The target was a DUF982 domain-containing protein from Chelativorans, or possibly one domain of it. Its site combined a helical face, part greasy and part charged, with a neighbouring loop and the edge of a strand.

Target sequence: MKEKRWSEKVSVQGEGDIIFDIVSVRQAAEFLILHWPEAHSGSWKHVHAQTACLDVLEGKRDAEDARRAFLEAAEEAGILSS

Starting antibody Fv: VH: QVQLVQSGAEVKKPGSSVKVSCKASGYSITSLLIHWVRQAPGQGLEWMGWISAGADSTQYNEKFKGRVTITADKSTSTAYMELSSLRSEDTAVYYCARLRAYGGYWGQGTTVTVSS VL: DIQMTQSPSSLSASVGDRVTITCKASQNIYSLLAWYQQKPGKAPKSLISSASTLQSGVPSRFSGSGSGTDFTLTISSLQPEDFATYFCQQVLTYPYTFGQGTKVEIK

Modelled complex:
């Protein structure tokens, strides 16, 4: 299964003020499922980002679509770091 | 550190409902995603659903055909799982849990016995 | 639903033995797998997340490996407190299904 990297990293804040540099759809999917702020879990944007990432990993969608979805979810959750 | 404390054992008749509570301490429940998992006697674990009280969102295992309702009371920092139309096969220990990459915690479990 | 199949269903081992438990997913779950330990009459305890990440307070004799469909939990030197039932769980898609369990017994 391909890593499915995207063009520009997305830096997000996880637990303990740890900064994650997300450079691939696989990394994004793992963050969305395992590291997401619990208070923002299951929102439409969170679910949409998860779906977009899984679609890319299955070869059904472009990696940049998942990157956009991930950015929108991260902005809603207030975890973007730049 | 999160601690999850569940309500006591229940004995129920078929067709009735049970509501199990799960009180969170150390964090507000609005900061947590709470899973519900059950275990029938001598059997494996079965995921029932979760709630994010902060996001007002839930997810359910379709197996329960809408018999399960997961809620939270933010003022008491307590999550609830209600299972309706009880059957004998619903006899199990019911757990609430916080399941994370770096810090998973489980409640002590609540035994629900469904008998005629 | 994603089916999770553990092997073996039970095993007998002595203190000090190396124990290996496998978990197979019916489809690719990447690294989205957790391991739990459960002793009789107790709630499960989280051991490993994301296939290989040890939970806080879990002894280093426990390790997890694998990705895709084939995963392994290893106890490098079995201790008396490790006699328990072990479960895997996939966390990729709903419902988050568990393996049937592997009981580790004293020989």
């Amino acid at each position: 299964m391909k890593e499915k990297r995207w063009s520009e990293k997305v830096s997000v804040q996880g637990e303990g003020d740890i900064i994650f540099d997300i450079v691939s759809v696989r990394q994004a999917a793992e963050f969305l499922i395992l590291h997401w702020p619990e208070a923002h879990s299951g929102s439409w944007k969170h679910v949409h980002a998860q779906t977009a990432c899984l679609d890319v990993l299955e070869g059904k969608r472009d990696a940049e679509d998942a990157r956009r979805a991930f950015l929108e979810a991260a902005e809603e959750a207030g975890i973007l770091s730049s | 550190q999160v601690q999850l404390v569940q309500s006591g054992a229940e004995v129920k008749k078929p067709g009735s409902s049970v509501k199990v509570s799960c009180k969170a301490s150390g964090y507000s429940i609005t900061s947590l995603l709470i899973h519900w998992v059950r275990q029938a006697p001598g059997q494996g674990l079965e995921w029932m659903g979760w709630i994010s009280a902060g996001a007002d969102s839930t997810q359910y295992n379709e197996k329960f055909k809408g018999r399960v309702t997961i809620t939270a009371d933010k003022s008491t920092s307590t999550a609830y799982m209600e299972l309706s139309s009880l059957r004998s096969e619903d006899t199990a220990v019911y757990y609430c849990a916080r399941l994370r990459a770096y810090g998973g915690y489980w409640g002590q479990g609540t035994t629900v016995t469904v008998s005629s | 639903d994603i089916q999770m199949t553990q092997s073996p269903s039970s095993l007998s081992a002595s203190v000090g033995d190396r124990v290996t438990i496998t978990c197979k997913a019916s489809q690719n779950i990447y690294s989205l797998l957790a391991w739990y330990q459960q002793k009789p009459g107790k709630a499960p305890k989280s051991l490993i997340s994301s296939a290989s990440t040890l939970q806080s307070g879990v002894p280093s004799r426990f390790s997890g490996s694998g990705s895709g469909t084939d995963f392994t939990l290893t106890i490098s030197s079995l201790q008396p407190e490790d006699f328990a039932t072990y479960f895997c769980q996939q966390v990729l898609t709903y419902p988050y299904t568990f393996g049937q369990g592997t009981k580790v017994e004293i020989k």

Numbering ran sequentially along each chain. At the start, the heavy chain met the target loop around Glu38 to Gly42, while the light chain lay against helical target residues including Ile33, Leu34 and Leu57. All structures and binding changes were computed from predicted complexes, and none was measured.

## Step 1: heavy Arg100Met/light Val91Ile

Heavy Arg100, in CDR-H3, formed salt bridges with target Glu15 and Glu38 and hydrogen-bonded to the Trp36 backbone. Light Val91, in CDR-L3, grazed target Ile33 and Leu34. As a result of the two mutations, predicted affinity was gained, and the variant became the running best.

Met100 found no steady partner, but Ile91 packed against target Ile33, and heavy-chain contacts with the target loop rearranged. Isoleucine's extra carbon plausibly improved the hydrophobic fit, although neither mutation was tested alone.

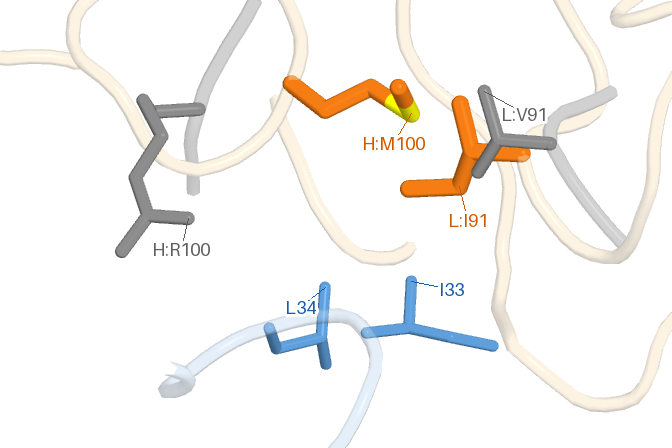
Heavy Arg100Met/light Val91Ile near target Ile33 and Leu34, with the old binder laid onto the new pose, old side chains gray, new ones orange and target residues blue. Here and below, any dashes link polar atoms that lie close in one sampled model; the description keeps to bonds found in a majority of the models.

## Step 2: heavy Leu32Met/light Tyr30Val

Heavy Leu32 rested on target Glu38, and light Tyr30 spanned target Met1, Arg26 and Leu57. In this variant, the predicted interaction was weakened, so the running best stood.

Met32 only brushed Glu38, and Val30 retained Arg26 alone. A short, branched side chain probably could not cover the surface that the aromatic ring had reached.

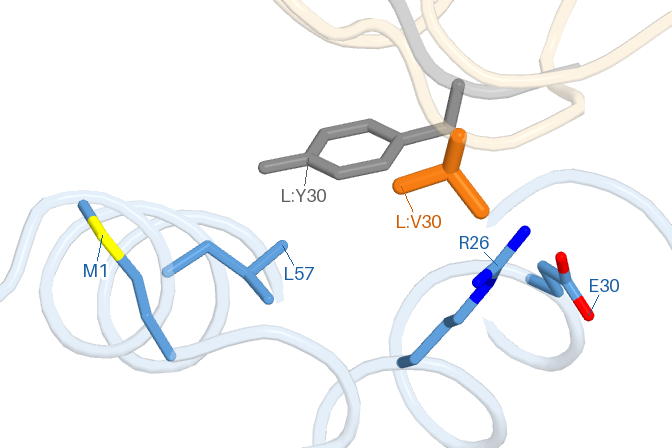
Light Tyr30Val with target Met1, Arg26, Glu30 and Leu57.

## Step 3: heavy Ser57Asn/Leu99Arg

Heavy Ser57, in CDR-H2, hydrogen-bonded to the backbone of target Gly42, while heavy Leu99 had no stable contact. The binder with both mutations was predicted to outbind the running best, and replaced it.

Asn57 kept the hydrogen bond and also reached target Trp44. Arg99 formed a salt bridge with target Glu15 and lay against Glu38, as heavy Tyr102 lost its contacts with target Trp36 and Glu38. Either the longer polar side chain at 57 or the new charge pair could have helped.

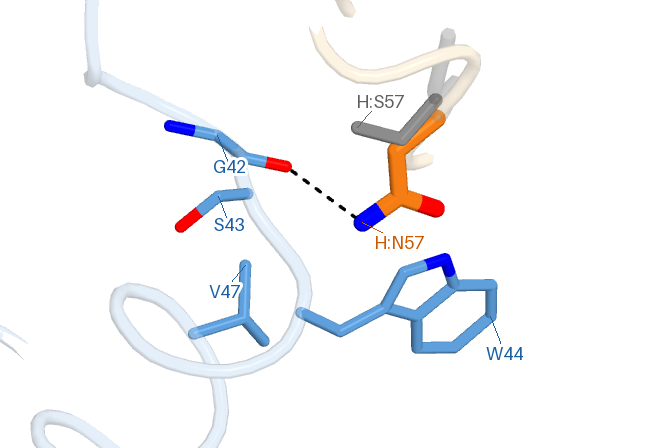
Heavy Ser57Asn with target Gly42, Ser43, Trp44 and Val47.

## Step 4: heavy Arg98Met/light Tyr30Arg

Heavy Arg98 made a salt bridge with target Glu38, and light Tyr30 lay on target Arg26 and Leu57. The variant lost much of its predicted affinity and was discarded.

It could not be placed reliably on the target, so any explanation was tentative. Methionine could not pair with a carboxylate, and arginine at light 30 may have been repelled by target Arg26.

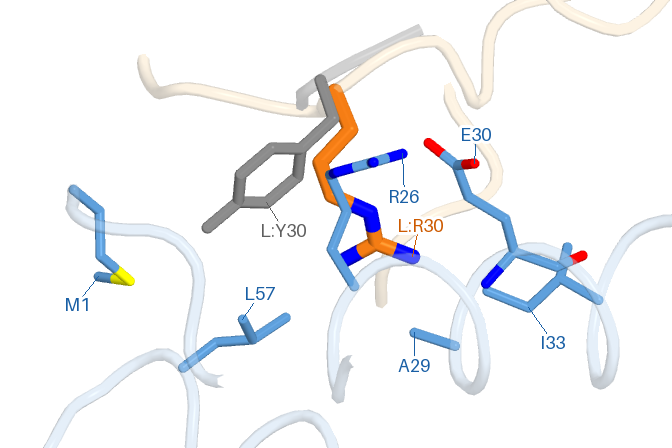
Light Tyr30Arg laid onto the earlier pose, near target Arg26, Glu30 and Leu57.

## Step 5: heavy Arg99Leu/light Ser31Thr

Heavy Arg99 paired with target Glu15 and touched Glu38; light Ser31 skimmed target Glu30. As a result of these mutations, predicted affinity was neither gained nor lost, and the running best stayed.

Leu99 made no lasting contact, Thr31 remained marginal, and heavy Tyr102 recovered target Trp36 and Glu38. The salt bridge thus seemed dispensable, perhaps because Tyr102 compensated, which pointed toward Asn57 as the more useful mutation of step 3.

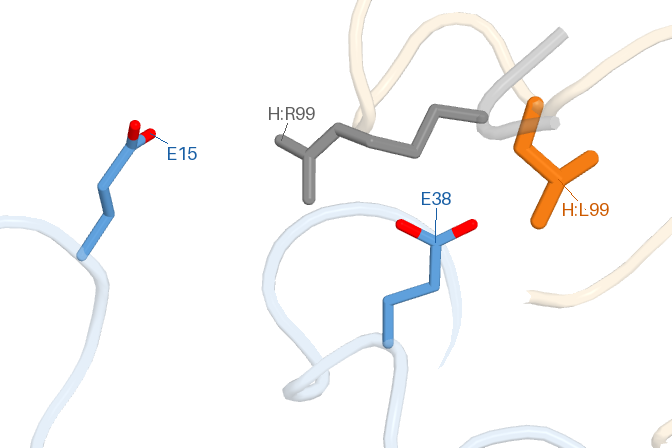
Heavy Arg99Leu with target Glu15 and Glu38.

## Step 6: heavy Ser31Asp/light Ser50Pro

Heavy Ser31 lay at the fringe of target Glu38 and Ala39, and light Ser50 sat against target Leu34. In this variant, the modelled interaction was preserved, and neither mutation was adopted.

Both new residues kept the old contacts. Asp31 was probably too peripheral for its charge to matter, and proline was compact enough to sit beside Leu34.

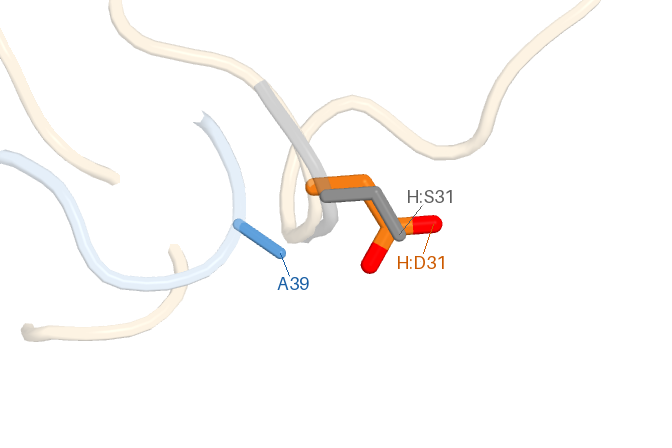
Heavy Ser31Asp beside target Ala39.

## Step 7: heavy Leu32Ile/Arg99Tyr

Heavy Leu32 now only grazed target Glu38, while heavy Arg99 engaged both Glu15 and Glu38. The binder with these mutations was predicted to underperform the running best by a wide margin.

No trustworthy pose emerged. Since leucine had been tolerated at 99, lost charge alone was an unlikely cause. The bulky tyrosine ring, or isoleucine's branching near the backbone, may have disturbed the loops facing Glu38.

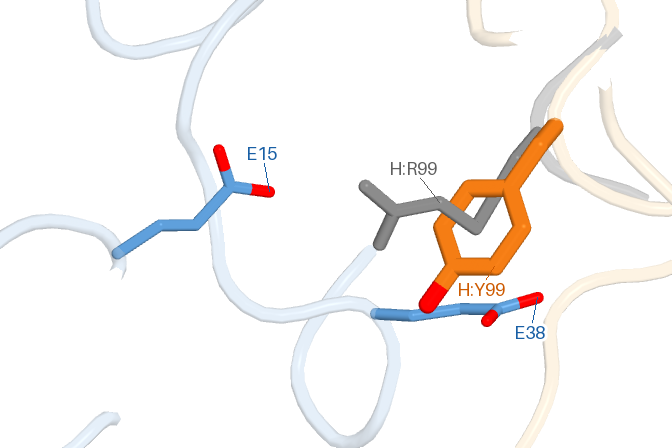
Heavy Arg99Tyr laid onto the earlier pose, near target Glu15 and Glu38.

## Step 8: heavy Asn57Ser/light Leu92Phe

Heavy Asn57 bonded to the target Gly42 backbone and touched Trp44, and light Leu92 packed against target Leu54. The variant suffered a large loss of predicted affinity and was dropped.

Ser57 held the hydrogen bond but lost Trp44, while Phe92 stayed on Leu54. Light Tyr30 traded target Arg26 for a hydrogen bond to the Leu57 backbone, and light Ser50 left target Leu34. These shifts suggested that the larger ring had nudged the light chain off its preferred fit.

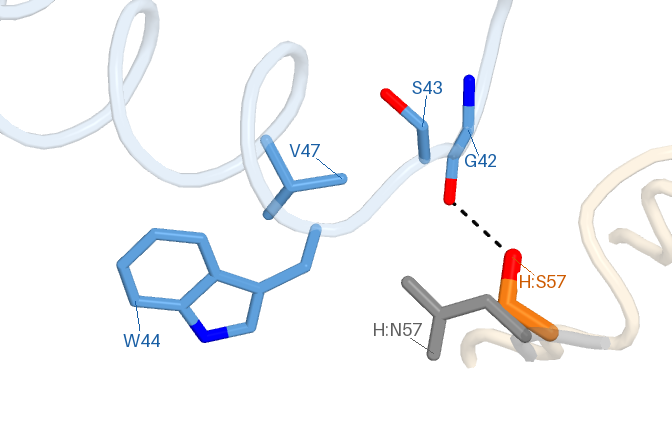
Heavy Asn57Ser with target Gly42, Ser43, Trp44 and Val47.

## Step 9: heavy Asn57Ser/light Ile91Val

Heavy Asn57 contacted target Gly42 and Trp44, and light Ile91 rested on target Ile33. As a result of restoring both starting residues, predicted affinity was lost, and the running best stood.

Ser57 again missed Trp44, though Val91 still reached Ile33. Heavy Ser52 also stopped packing against target Gly42, and light Ser50 against target Leu34. Shortening both side chains probably loosened the interface, with each one's share unresolved.

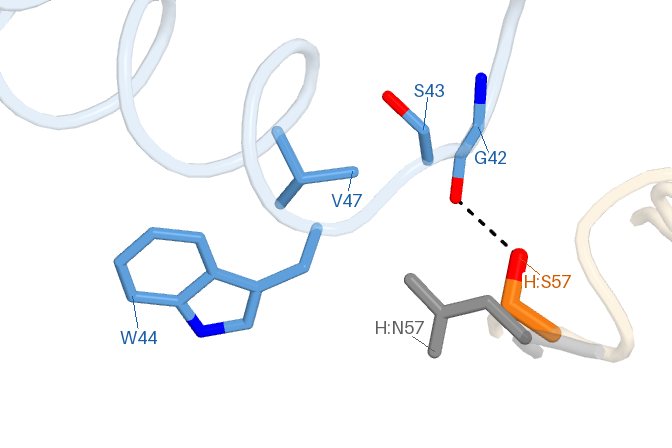
Heavy Asn57Ser beside target Gly42 and Trp44.

## Step 10: heavy Asp56Phe/Arg98Lys

Heavy Asp56 lightly touched target Trp44, while heavy Arg98 both packed and paired with target Glu38. In this variant, the computed interaction was weakened, and it was set aside.

Phe56 found no steady partner. Lys98 preserved the salt bridge without the packing, so arginine's broad, flat guanidinium group may have offered something beyond charge, although Phe56 could also have been responsible.

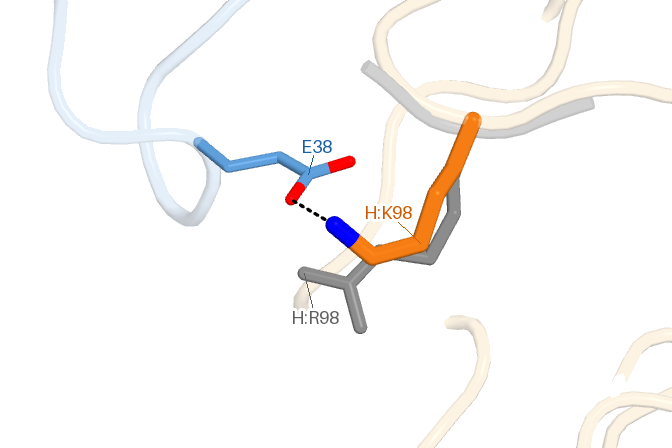
Heavy Arg98Lys with target Glu38.

## Step 11: heavy Leu32Phe/Tyr102Gln

Heavy Leu32 brushed target Glu38, and heavy Tyr102 made only faint contact with target Glu15 and Leu34. The binder with both mutations matched the running best in predicted affinity and did not replace it.

Phe32 packed against Glu38, and Gln102 lay on Leu34 and hydrogen-bonded to its backbone. Both residues were evidently accommodated, but the contacts did not explain why nothing was gained.

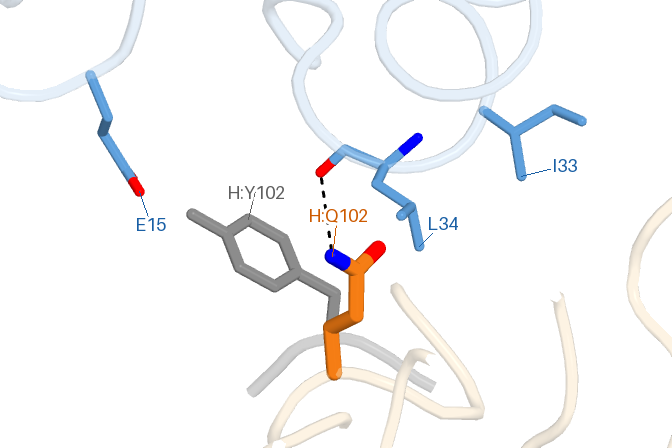
Heavy Tyr102Gln with target Glu15, Ile33 and Leu34.

## Step 12: heavy Leu33Lys/Asn57Ser

Heavy Leu33, in CDR-H1, sat against target Ser41, and heavy Asn57 met target Gly42 and Trp44. The variant lost predicted affinity sharply and was rejected.

Its placement on the target was uncertain. Earlier Ser57 variants had still settled into a pose, so suspicion also fell on Lys33, whose charge may have been costly to bury against the target loop.

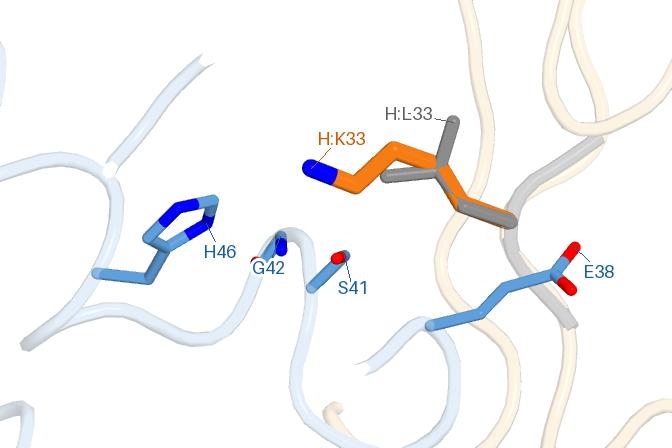
Heavy Leu33Lys laid onto the earlier pose, near target Glu38, Ser41, Gly42 and His46.

## Step 13: heavy Ser52Tyr/Asn57Phe

Heavy Ser52 hydrogen-bonded to the target Ser41 backbone and touched Gly42; heavy Asn57 bonded to Gly42 and touched Trp44. As a result of the two mutations, much predicted affinity was lost, leaving the running best in place.

The complex had no dependable pose. Two large rings probably crowded a stretch where small polar side chains had approached the target backbone closely.

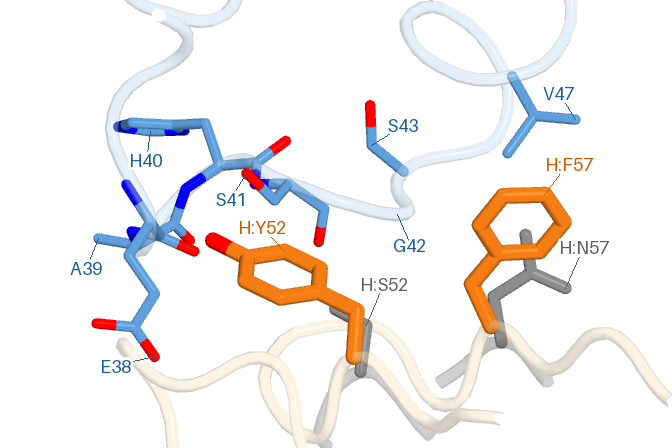
Heavy Ser52Tyr/Asn57Phe laid onto the earlier pose, along target Glu38 to Ser43 and Val47.

## Step 14: heavy Leu32Phe/light Leu92Phe

Heavy Leu32 skimmed target Glu38, and light Leu92 lay on target Leu54. In this variant, the predicted interaction was greatly weakened, and it was not kept.

Phe32 packed against Glu38, Phe92 reached target Leu54 and Leu57, and heavy Arg99 added a salt bridge to Glu38, so the contacts did not explain the loss. Phe32 had been tolerated in step 11, whereas both Phe92 variants fared badly, suggesting that light 92 suited leucine's shape better than a rigid ring.

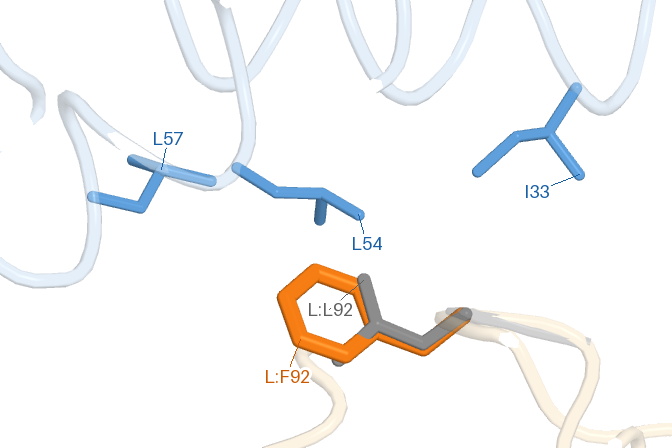
Light Leu92Phe with target Ile33, Leu54 and Leu57.

## Step 15: heavy Leu33Ala/Asn57Ser

Heavy Leu33 rested on target Ser41, and heavy Asn57 on target Gly42 and Trp44. The binder with these mutations was predicted to fall far short of the running best.

No reliable arrangement was found. Alanine carried no charge, so together with step 12 this suggested that leucine's hydrophobic bulk itself mattered, though Ser57 clouded both comparisons.

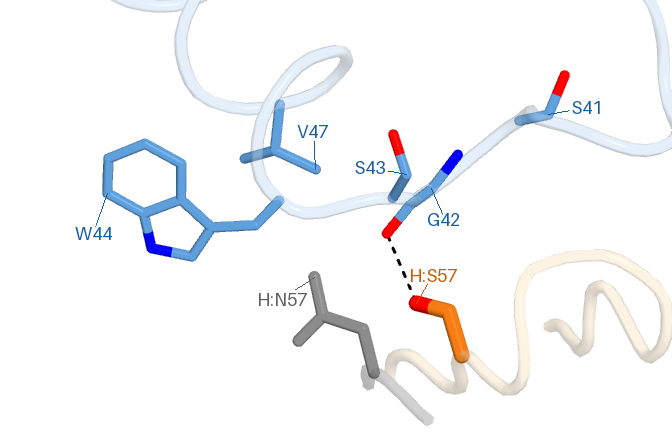
Heavy Asn57Ser with target Ser41 to Trp44 and Val47.

## Step 16: heavy Met100Arg/light Ser50Gly

Heavy Met100 had no stable target contact, and light Ser50, in CDR-L2, touched target Leu34. The variant gained predicted affinity and became the running best.

Arg100 did not recover its original salt bridges, and Gly50 only grazed Leu34, so direct contacts did not explain the gain. Glycine may have eased the approach to the helix, or arginine may have complemented the acidic site from a distance. Its return also made light Ile91 the likelier source of the gain in step 1.

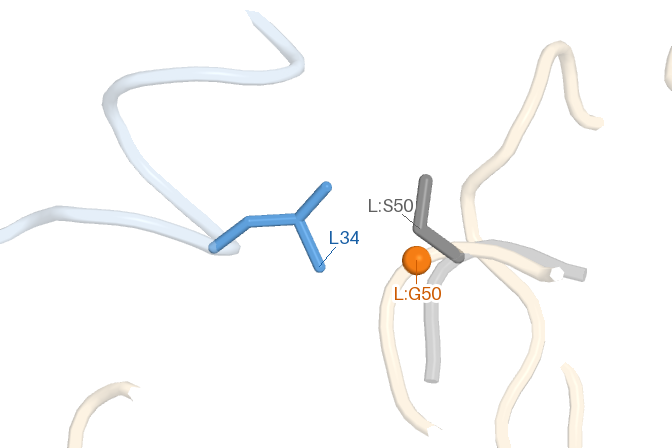
Light Ser50Gly beside target Leu34.

## Step 17: heavy Leu33Lys/Asn57Tyr

Heavy Leu33 touched target Ser41 and hydrogen-bonded through its backbone to Glu38, while heavy Asn57 bonded to the target Gly42 backbone. As a result of these mutations, predicted affinity fell steeply, and the running best stood.

Lys33 made only glancing contact with Glu38 and Ser41, and Tyr57 exchanged the hydrogen bond for packing against target Val47. Heavy Arg100 regained target Glu15 and Glu38, but this apparently could not offset the looser hold on the loop.

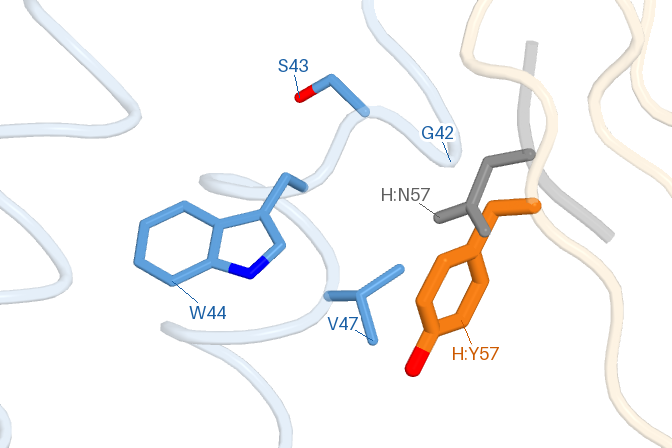
Heavy Asn57Tyr with target Gly42, Ser43, Trp44 and Val47.

## Step 18: heavy Ser31Asn/Ala55Ser

Heavy Ser31 brushed target Glu38 and Ala39, and heavy Ala55 sat against target Ser43. In this variant, the predicted interaction was preserved, and the running best was retained.

Both replacements kept those contacts, and heavy Asn57 touched target Trp44 again. These positions seemed peripheral enough to accept modest polar changes.

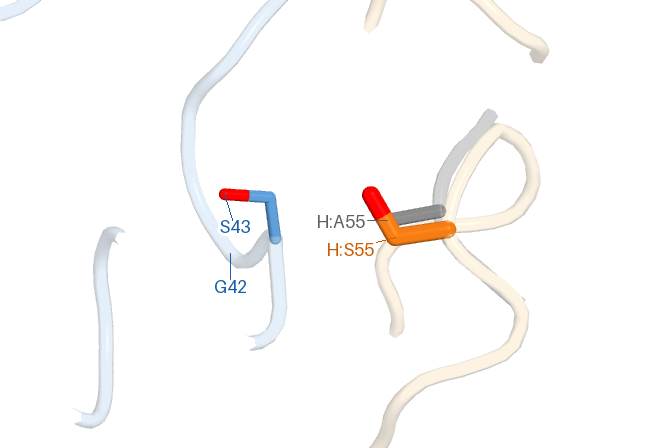
Heavy Ala55Ser with target Gly42 and Ser43.

## The best design and the target's preferences

The best design came from step 16. It differed from the start by heavy Ser57Asn/Leu99Arg and light Ser50Gly/Val91Ile, and was predicted to bind far better, with a confidently modelled interface.

Final sequence: VH: QVQLVQSGAEVKKPGSSVKVSCKASGYSITSLLIHWVRQAPGQGLEWMGWISAGADNTQYNEKFKGRVTITADKSTSTAYMELSSLRSEDTAVYYCARRRAYGGYWGQGTTVTVSS VL: DIQMTQSPSSLSASVGDRVTITCKASQNIYSLLAWYQQKPGKAPKSLISGASTLQSGVPSRFSGSGSGTDFTLTISSLQPEDFATYFCQQILTYPYTFGQGTKVEIK

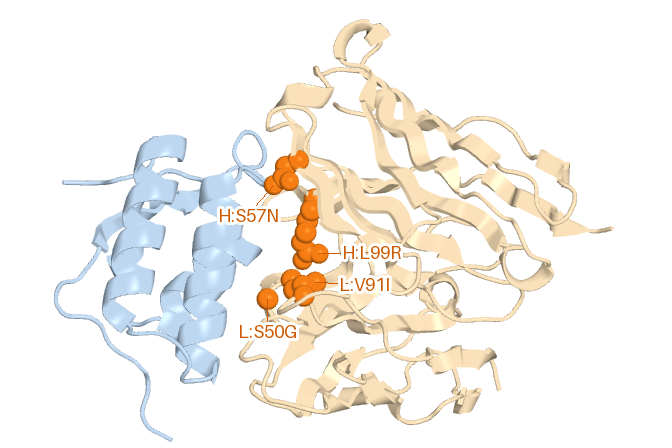
The final complex, with the target pale blue, the binder pale orange and side chains that differ from the start as orange spheres.

On the target loop, the predictions favored arginine at heavy 98 to pair with Glu38, leucine at heavy 33 against Ser41, and compact hydrogen-bonding residues, heavy Ser52 and Asn57, for the backbone of Ser41 and Gly42. Heavy Trp50, never varied, covered target Gly42 and Val47.

On the helices, they favored well-fitted hydrophobic groups: light Ile91 on target Ile33, light Leu92 on target Leu54, and light Tyr30 across target Arg26 and Leu57. Light Leu32 covered target Glu30, Ile33 and Leu34, light Ser31 hydrogen-bonded to Glu30, and light 50 accepted compact residues. Heavy 31, 55 and 102 tolerated the changes tried, and salt bridges from heavy 99 and 100 appeared optional.

Because mutations came in pairs, individual assignments remained inferences. With that caution, the predictions argued against aromatic rings at heavy 52, 57 and 99 or light 92, against lysine or alanine at heavy 33, against shortening heavy Asn57, and against replacing heavy Arg98 or light Tyr30.